# Reading an Interface: A Minibinder on a Helix-Turn-Helix Domain

The target is a helix-turn-helix domain protein from Pseudoalteromonas. Domains of this family commonly bind DNA. Its sequence is: MQKDSKEVFETIRVLYGFKNLTELSIYFEKNGNWAAQMAKKGSIPFPQCVQASIEKKVSMDWLLFSESKPVFDRKALINEVKEGLYESHELGILPELNEDRLVTTSAIIVKRIEKMQH

The binder is a minibinder of 63 residues, mostly helical. The starting design is: SVEQYLELFYYLASLFFQGKKELVIEFMKINPRVVEMLKEDKEKSKDPEMIYFYEEILKELNQ

Predicted starting complex, target first:
């Protein structure tokens, strides 16, 4: 799903760590109202997206389109990660882990995955 | 879809014709999905200037 202008500007803002759209505007050498005015008009800042893609090594797809993120039950996701680690052990890729360590490791991995979805 | 990328391609072509080919190539190397959409538009486009742009970009990418 293609993002609207406001979503694109918010993506860029978060990517660079700007406090607000004024900081974003000034970084891109525009007046402080530029981003807010473009967002109000519904204009997509393609030049700034190209620059962001190059500077931050992110795909244009990530900048321009909303991904449908799967909504997983946390317990179910932890269990799927645990089963994957067990399969890795069965294939000889990982050493055997006891059940407590499998669950704990899986929870840590899921926590990192959840940070990506924020 | 290719249609969602057309405004991007017009901007990239403008950079290319302004003499900023290296910037365009750097961008394309980061964005292989955009390269695939560019190939798709090359096959259906009827704009000779855009076709020339697409062909030159693919040549530089060794594709």
């Amino acid at each position: 799903m293609q993002k609207d202008s406001k979503e694109v500007f918010e993506t860029i803002r978060v990517l660079y760590g700007f406090k607000n759209l004024t900081e974003l505007s000034i970084y891109f050498e525009k007046n402080g109202n530029w981003a807010a005015q473009m967002a109000k008009k519904g204009s997509i800042p393609f030049p700034q997206c190209v620059q962001a893609s190059i500077e931050k090594k992110v795909s244009m797809d990530w900048l321009l389109f909303s991904e449908s993120k799967p909504v997983f039950d946390r317990k179910a996701l932890i269990n799927e990660v645990k089963e994957g680690l067990y399969e890795s052990h069965e294939l000889g890729i990982l050493p055997e882990l006891n059940e407590d360590r499998l669950v704990t490791t899986s929870a840590i991995i899921v926590k990192r995955i959840e940070k990506m979805q924020h | 879809s290719v249609e969602q990328y057309l405004e991007l391609f017009y901007y990239l072509a403008s950079l290319f014709f302004q003499g900023k080919k290296e910037l365009v190539i750097e961008f394309m190397k980061i964005n292989p999905r955009v390269v695939e959409m560019l190939k798709e538009d090359k096959e259906k486009s009827k704009d000779p200037e855009m076709i020339y742009f697409y062909e030159e970009i693919l040549k530089e990418l060794n594709q």

Everything here, structures and outcomes alike, is computed; no binding has been measured in the laboratory.

In the starting model, three binder helices contribute to the interface. On helix 1, Glu7 and Leu8 lie against target Phe46, Leu8 also reaches target Met60, and Tyr11 covers target Pro47 and Val50. Nearer the start of that helix, Gln4 and Tyr5 rest on target Phe65, and Tyr5 hydrogen-bonds to target Asp61. On helix 2, Leu23, Glu26, Phe27 and Ile30 gather around target Ile54, with Phe27 reaching Val50, Ser53 and Met60 as well. In the loop that follows, Asn31 hydrogen-bonds to target Ser53 and to the backbone of target Met60. Arg33, opening helix 3, forms a salt bridge with target Asp61.

Each trial mutates the current lead, and a variant replaces that lead only if it is predicted to bind better. Before reading each outcome, try to guess it from the chemistry.

## 1. Trial 1: E7L and Y11F

The mutations are E7L and Y11F, both on helix 1. The likely effect of the pair is that predicted binding gets much weaker, so the starting design remains the current lead. In the lead, Glu7 sits against target Phe46 and Tyr11 against target Pro47 and Val50. The variant settles into no reliable binding arrangement, so its own contacts cannot be read. Y11F removes only a hydroxyl and E7L swaps a charge for grease; the old contacts do not show which matters.

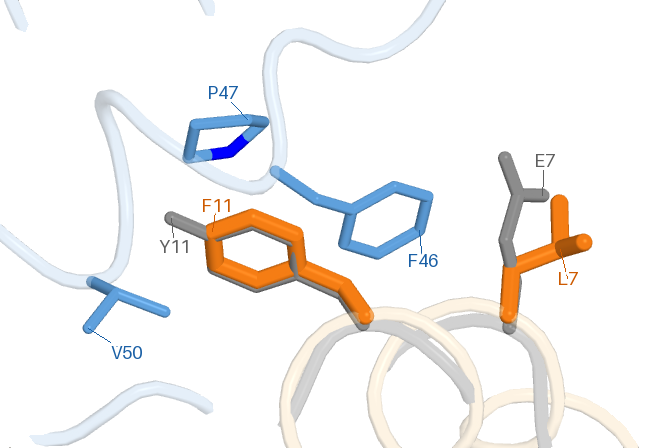
Close-up of E7L and Y11F near target Phe46, Pro47 and Val50, with the old side chains gray, the new ones orange and the target's residues blue. Throughout, dashed lines are the polar contacts of just the one model drawn; the text follows the consensus of the predictions, so the two can differ.

## 2. Trial 2: Y11M, N31D and R33V

The mutations are Y11M on helix 1, N31D in the loop and R33V on helix 3. Together they seem to hurt predicted binding badly, and the lead is unchanged. Three anchors change at once: Tyr11 on target Pro47 and Val50, Asn31 with its hydrogen bonds to target Ser53 and Met60, and Arg33 with its salt bridge to target Asp61. The model finds no dependable pose. A plausible contributor is R33V, since uncharged valine cannot form that salt bridge.

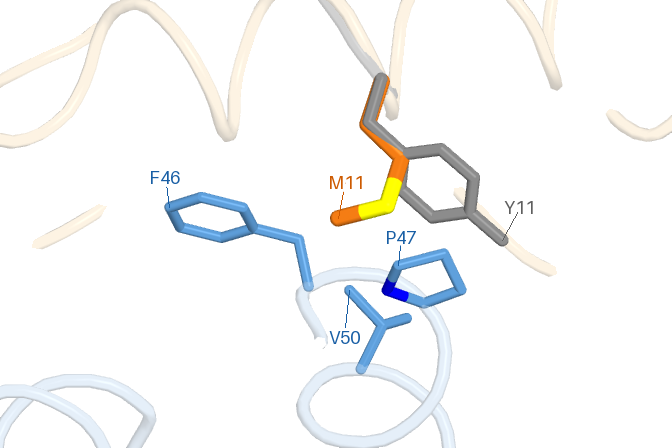
Close-up of Y11M, laid onto the earlier design's pose, near target Phe46, Pro47 and Val50.

## 3. Trial 3: N31S and R33E

The mutations are N31S and R33E, on either side of the turn into helix 3. The variant is predicted to bind the target far less avidly than the current lead, which stays in place. Asn31 had been hydrogen-bonding to target Ser53 and the Met60 backbone, while Arg33 paired with target Asp61. No trustworthy pose remains to inspect. R33E probably contributes, because it sets a negative charge facing the negative Asp61, though N31S changes alongside it.

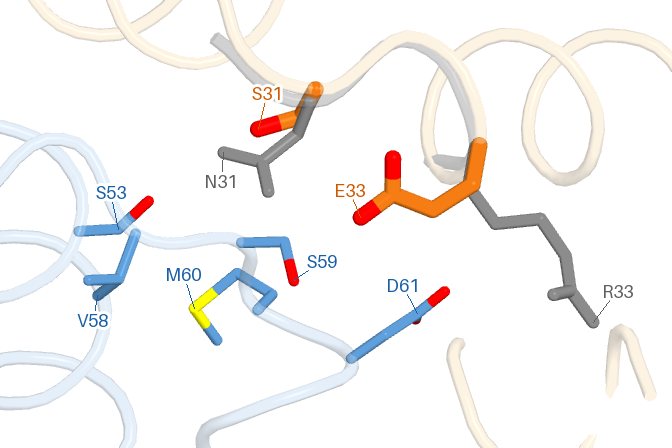
Close-up of N31S and R33E, laid onto the earlier design's pose, near target Ser53, Val58, Ser59, Met60 and Asp61.

## 4. Trial 4: Q4K and E26K

The mutations are Q4K on helix 1 and E26K on helix 2. The predicted outcome for engagement of the target is an improvement, and this variant becomes the current lead. The contacts of the mutated residues hardly change: Lys4 still rests on target Phe65, as Gln4 did, and Lys26 still lies against target Ile54, as Glu26 did. Both mutations make the binder more positive, but the contacts do not explain the gain or divide it between them.

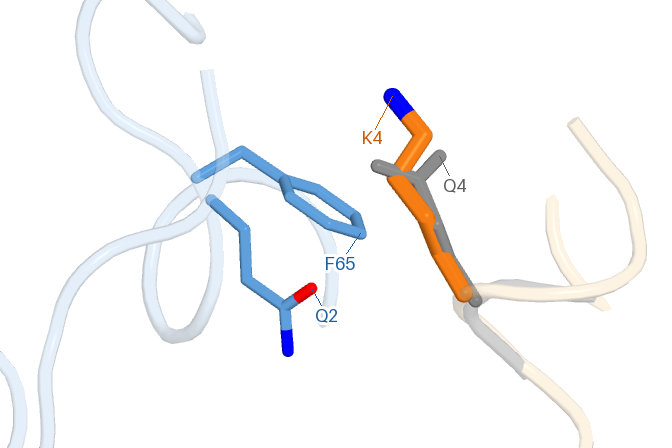
Close-up of Q4K near target Gln2 and Phe65.

## 5. Trial 5: L8P and I30V

The mutations are L8P, in the middle of helix 1, and I30V, near the end of helix 2. The likely effect is much weaker predicted binding, and the trial 4 design stays in the lead. Leu8 had covered target Phe46 and Met60, and Ile30 had covered target Ile54 and Lys57. The variant gives no well-defined complex. Proline is the likelier culprit, since it generally disrupts a helix when placed inside one; I30V only trims a greasy side chain.

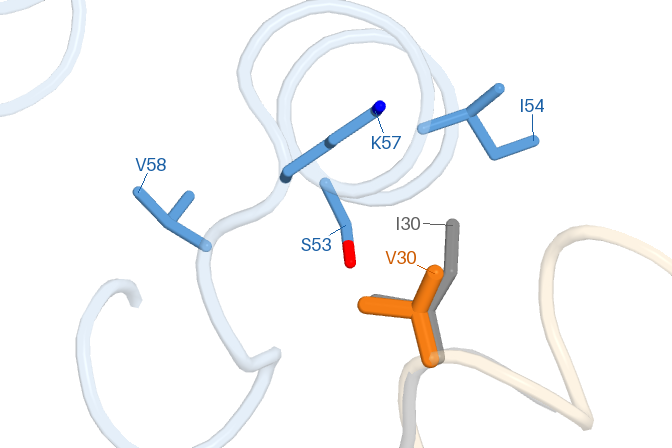
Close-up of I30V near target Ser53, Ile54, Lys57 and Val58.

## 6. Trial 6: L8M and F27S

The mutations are L8M on helix 1 and F27S on helix 2. As a pair they seem to hurt predicted binding severely, and the lead does not change. Phe27 is the lead's broadest greasy contact, touching target Val50, Ser53, Ile54 and Met60. Serine is small and polar, so it probably cannot fill that space. L8M keeps a greasy side chain facing target Phe46 and Met60, but its share in the loss is unknown, because the model gives no reliable pose.

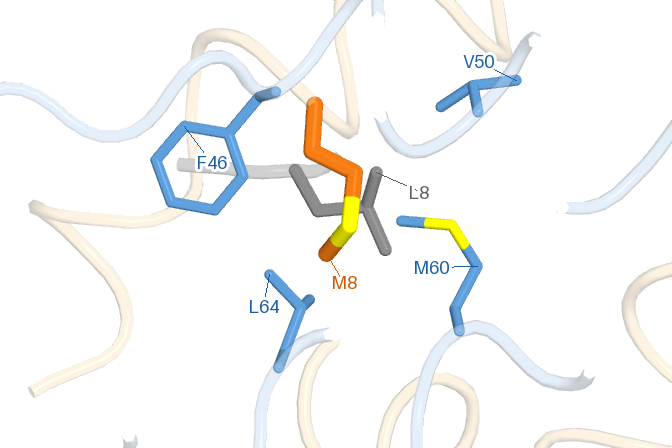
Close-up of L8M near target Phe46, Val50, Met60 and Leu64.

## 7. Trial 7: F27T and N31Q

The mutations are F27T on helix 2 and N31Q in the loop. The variant is predicted to bind far less avidly than the current lead, which is kept. Threonine lacks the aromatic bulk that Phe27 lays across target Val50, Ser53, Ile54 and Met60. Glutamine keeps the amide of Asn31 but on a longer side chain, which may not suit the hydrogen bonds to target Ser53 and the Met60 backbone. With no settled pose, the two effects cannot be separated.

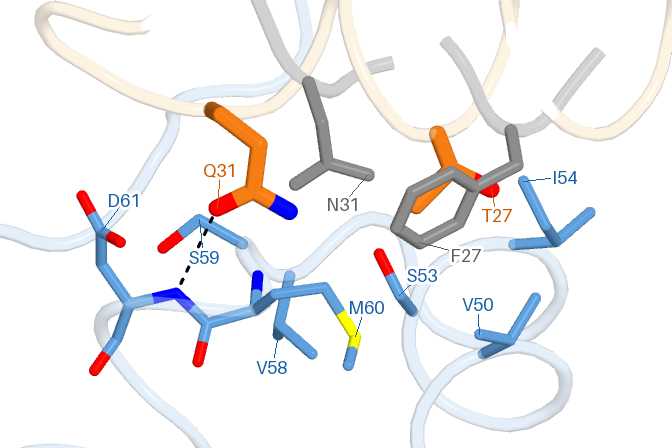
Close-up of F27T and N31Q near target Val50, Ser53, Ile54, Val58, Ser59, Met60 and Asp61.

## 8. Trial 8: E7R, L8A and Y11V

The mutations are E7R, L8A and Y11V, all on helix 1. The predicted outcome for engagement of the target is a large loss, and the lead stands. This time a pose can be examined. Arg7 still lies on target Phe46, but Ala8 makes only slight contact with target Phe46 and Met60. Val11 touches Phe46 and Pro47 and gives up Val50, which the binder's Leu12 now reaches. The likely reason is lost greasy surface, as two large side chains become small ones.

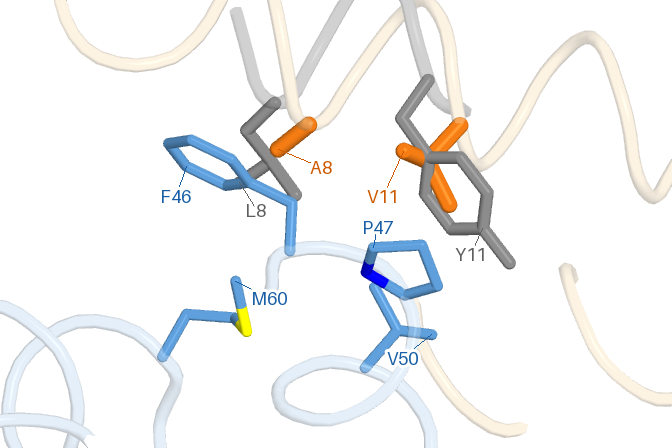
Close-up of L8A and Y11V near target Phe46, Pro47, Val50 and Met60.

## 9. Trial 9: L23T and I30L

The mutations are L23T and I30L, both on helix 2. The likely effect is weaker predicted binding, a plain loss rather than a collapse, and the lead is retained. Thr23 only grazes target Ile54, where Leu23 had sat firmly. Leu30 keeps its contact with Ile54 but loses the one with target Lys57. A smaller, more polar residue at 23 probably covers greasy Ile54 less well, though I30L may share the blame.

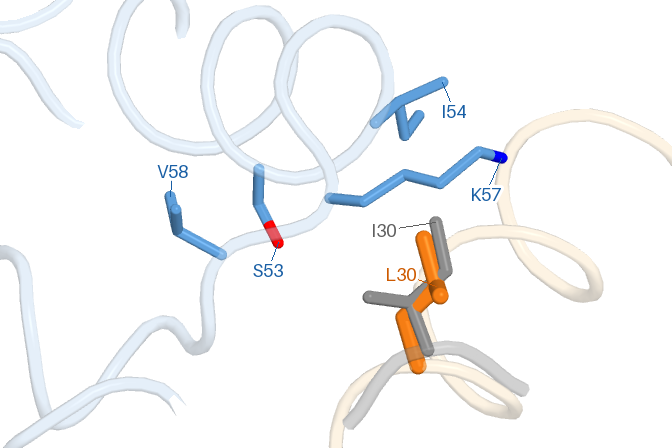
Close-up of I30L near target Ser53, Ile54, Lys57 and Val58.

## 10. Trial 10: E7D and L8F

The mutations are E7D and L8F, neighbors on helix 1. Together they seem to hurt predicted binding greatly, so the lead carries on. E7D preserves the negative charge on a shorter side chain, and L8F preserves greasiness in a bulkier one. Both positions face target Phe46, and Leu8 also meets target Met60. Phenylalanine may be too large for the space leucine had occupied, but no dependable pose exists to confirm it.

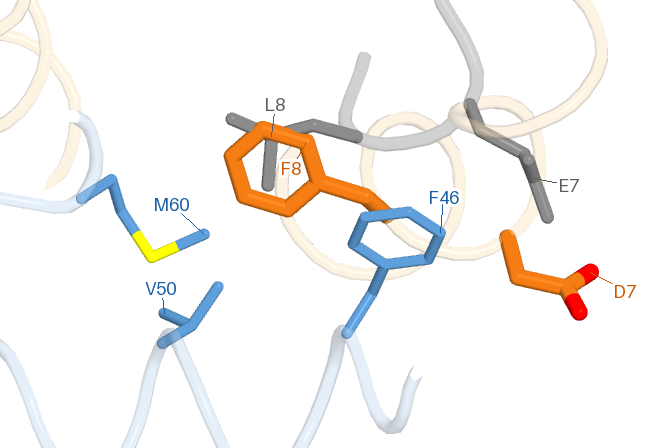
Close-up of E7D and L8F near target Phe46, Val50 and Met60.

## 11. Trial 11: L8T and F27K

The mutations are L8T on helix 1 and F27K on helix 2. The variant is predicted to bind far less avidly than the current lead, which remains. Both replace greasy side chains with more polar ones. F27K puts a positive charge where an aromatic ring had met target Val50, Ser53, Ile54 and Met60, a largely greasy setting that probably suits it poorly. The model offers no reliable arrangement, and L8T may add to the damage.

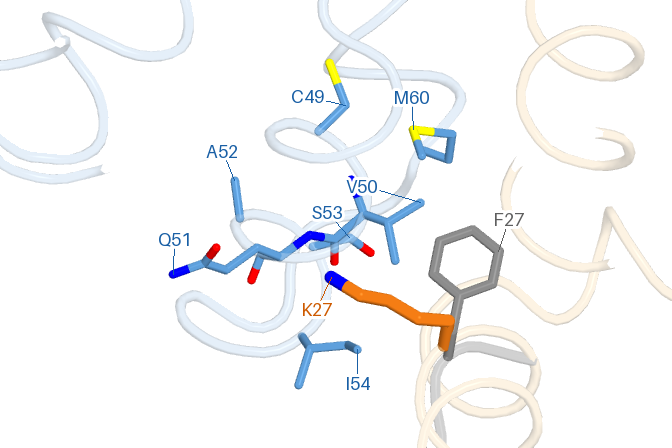
Close-up of F27K, laid onto the earlier design's pose, near target Cys49, Val50, Gln51, Ala52, Ser53, Ile54 and Met60.

## 12. Trial 12: E7I and V34L

The mutations are E7I on helix 1 and V34L on helix 3. The predicted outcome for engagement of the target is a large loss, and the lead holds. Glu7 had lain on target Phe46, whereas Val34 had made only faint contact with target Met60. Both new residues are greasy, yet no clear pose emerges. The earlier contacts do not explain so large a drop, nor show which mutation causes it.

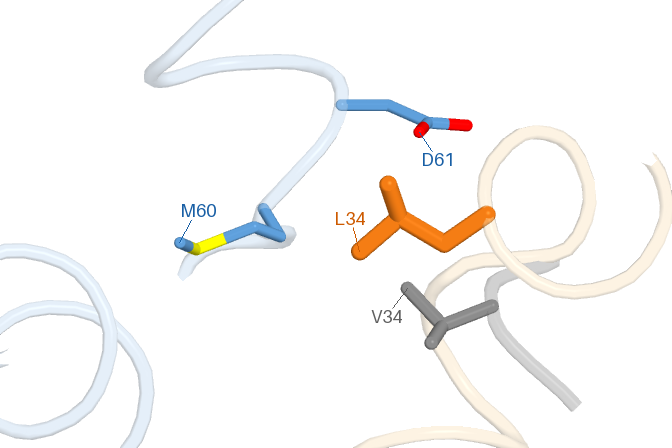
Close-up of V34L near target Met60 and Asp61.

## 13. Trial 13: Y11W and L23Y

The mutations are Y11W on helix 1 and L23Y on helix 2. The likely effect is weaker predicted binding, and the lead is not replaced. On contacts alone, this is surprising. Trp11 still covers target Pro47 and Val50, Tyr23 keeps target Ile54 and adds Val50, and Val34 moves firmly onto target Met60. Nothing among these contacts explains the loss; larger aromatic residues bring more touching here without a better prediction.

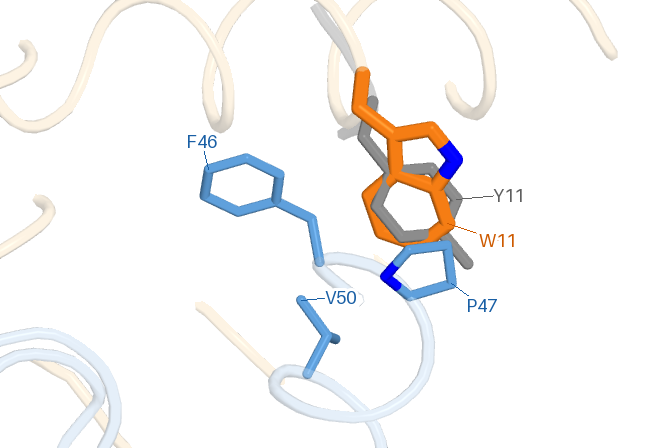
Close-up of Y11W near target Phe46, Pro47 and Val50.

## 14. Trial 14: L8A, K26E and M37L

The mutations are L8A on helix 1, K26E on helix 2, which restores the starting residue, and M37L on helix 3. Together they seem to help predicted binding, and this variant becomes the current lead. Ala8 and Glu26 touch the target only lightly, and position 37 does not touch it before or after. Meanwhile Lys4 and Tyr5 leave target Phe65 for Phe46; Tyr5 also gains Met60 but loses its hydrogen bond to Asp61. Perhaps the smaller Ala8 leaves room for this shift, but no mutation can be credited alone.

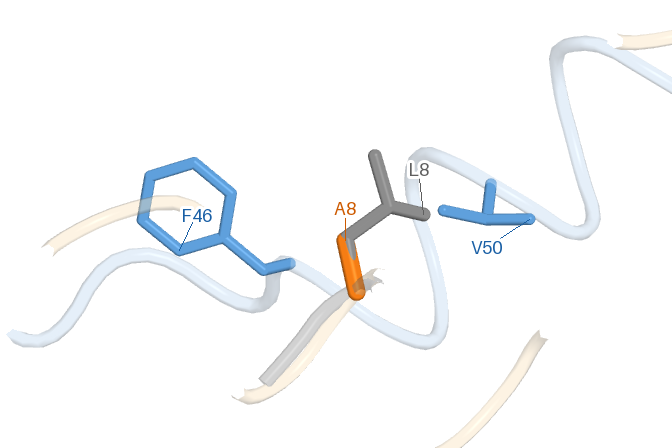
Close-up of L8A, with the old binder laid onto the new pose, near target Phe46 and Val50.

## 15. Trial 15: K4H and E7V

The mutations are K4H and E7V, both on helix 1. The variant is predicted to bind less avidly than the current lead, which therefore stays. His4 trades target Phe46 for a contact and hydrogen bond with target Gln2. Val7 keeps target Pro47, where Glu7 now sits, and adds Phe46. Elsewhere, Tyr5 loses Phe46 and Tyr11 loses target Gln51. The new polar contact probably does not repay the losses around Phe46, though the two mutations cannot be separated.

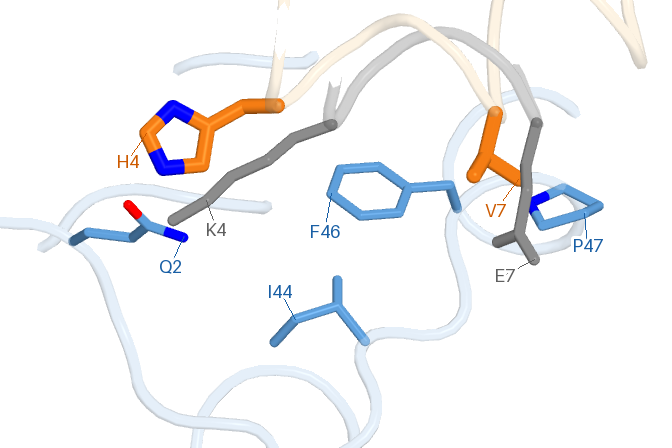
Close-up of K4H and E7V near target Gln2, Ile44, Phe46 and Pro47.

## 16. Trial 16: E7L, N31R and R33E

The mutations are E7L on helix 1, N31R in the loop and R33E on helix 3. The predicted outcome for engagement of the target is a large loss, and the lead is unaltered. Asn31 had kept its hydrogen bonds to target Ser53 and the Met60 backbone, and Arg33 its salt bridge to target Asp61. The variant has no dependable pose. As in trial 3, R33E probably sets like charges against each other, but it is one change among three.

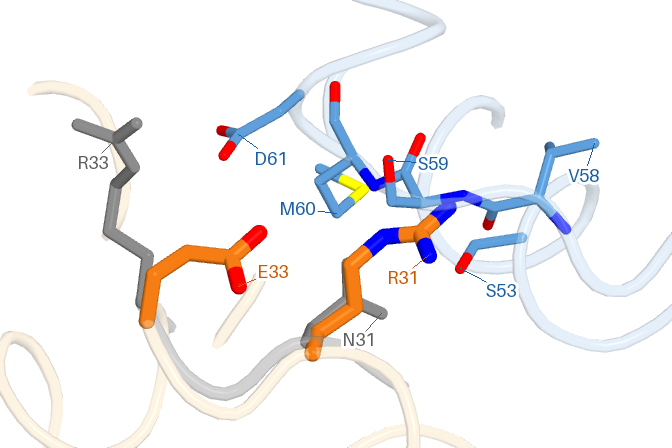
Close-up of N31R and R33E, laid onto the earlier design's pose, near target Ser53, Val58, Ser59, Met60 and Asp61.

## 17. Trial 17: I25L and N62G

The mutations are I25L on helix 2 and N62G near the binder's far end. The likely effect is much weaker predicted binding, and the trial 14 design remains in the lead. Neither position meets the target, before or after. The recorded changes lie elsewhere: Glu7 loses target Pro47 and Tyr11 loses target Gln51. Those losses seem too modest to explain the size of the drop, so its cause stays open.

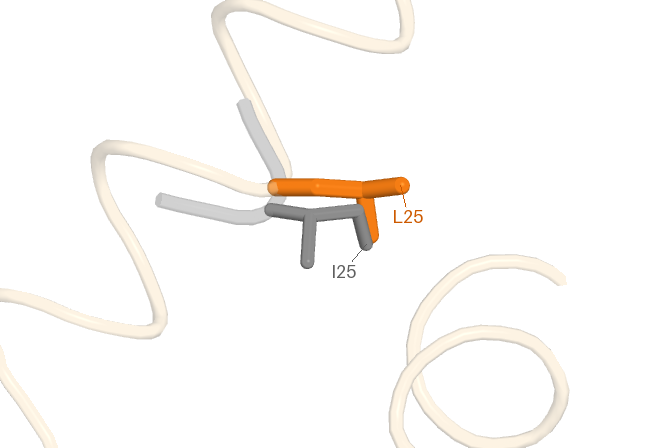
Close-up of I25L, where no target residue is close enough to be drawn.

## 18. Trial 18: L38I, K42F and N62G

The mutations are L38I and K42F on helix 3, with N62G again near the far end. Together they seem to hurt predicted binding, a plain loss, and the lead is kept. None of the three positions touches the target in either model. The one contact lost is Tyr11 with target Gln51, which says little about the cause. K42F also swaps a charged residue for a greasy one away from the interface.

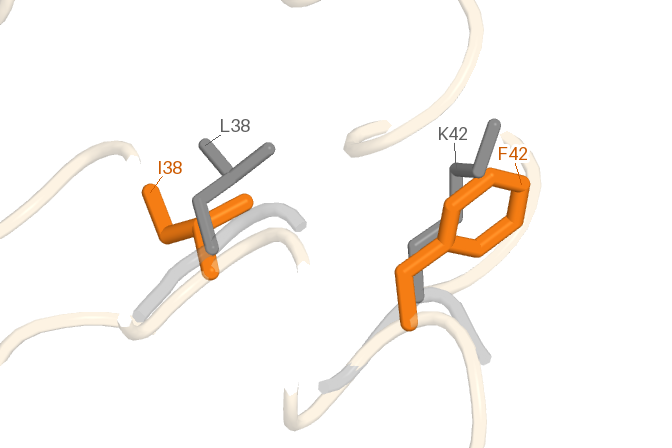
Close-up of L38I and K42F, where no target residue is close enough to be drawn.

## The final design

The best design overall is the lead from trial 14. It differs from the start by Q4K, L8A and M37L, and is predicted to bind far better: SVEKYLEAFYYLASLFFQGKKELVIEFMKINPRVVELLKEDKEKSKDPEMIYFYEEILKELNQ

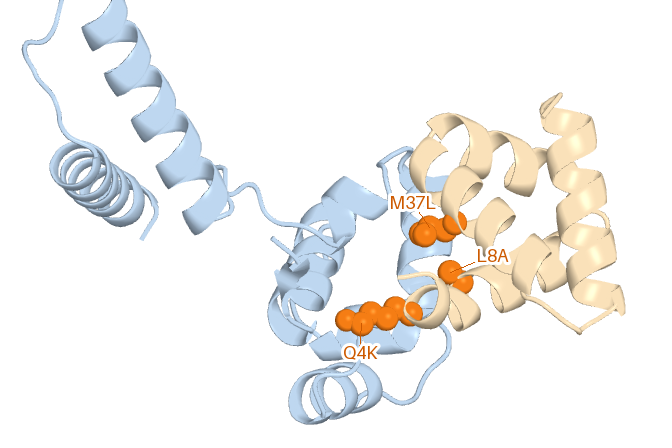
The whole final complex, with the target pale blue, the binder pale orange and the side chains that differ from the start shown as orange spheres.

## What this target wants from a binder

No mutation was tried alone, so these lessons describe what the predictions favor, not proven causes.

The center of the interface favors a large aromatic residue at binder position 27, against target Val50, Ser53, Ile54 and Met60. Serine, threonine and lysine there all accompany large losses. Nearby, leucine at 23 and isoleucine at 30 are the best choices seen, covering target Ile54 and Lys57.

At the edge, the predictions favor asparagine at 31, hydrogen-bonded to target Ser53 and the Met60 backbone, and arginine at 33, paired with target Asp61. No replacement at either position does well. Avoid a negative charge at 33 above all.

On helix 1, tyrosine at 11 suits target Pro47 and Val50; phenylalanine, methionine, valine and tryptophan all appear in losing variants. Glutamate at 7 also outlasts every replacement, greasy, positive or acidic, for reasons the contacts leave unclear. Lysine at 4 is favored, while histidine is not. Position 8 depends on its surroundings: alanine appears in one heavy loss and in the final design, so a small residue can work when Glu7 and Tyr11 are kept. Proline there is best avoided.

Finally, touching more of the target is no guarantee of a better prediction, and residues far from the interface still deserve care.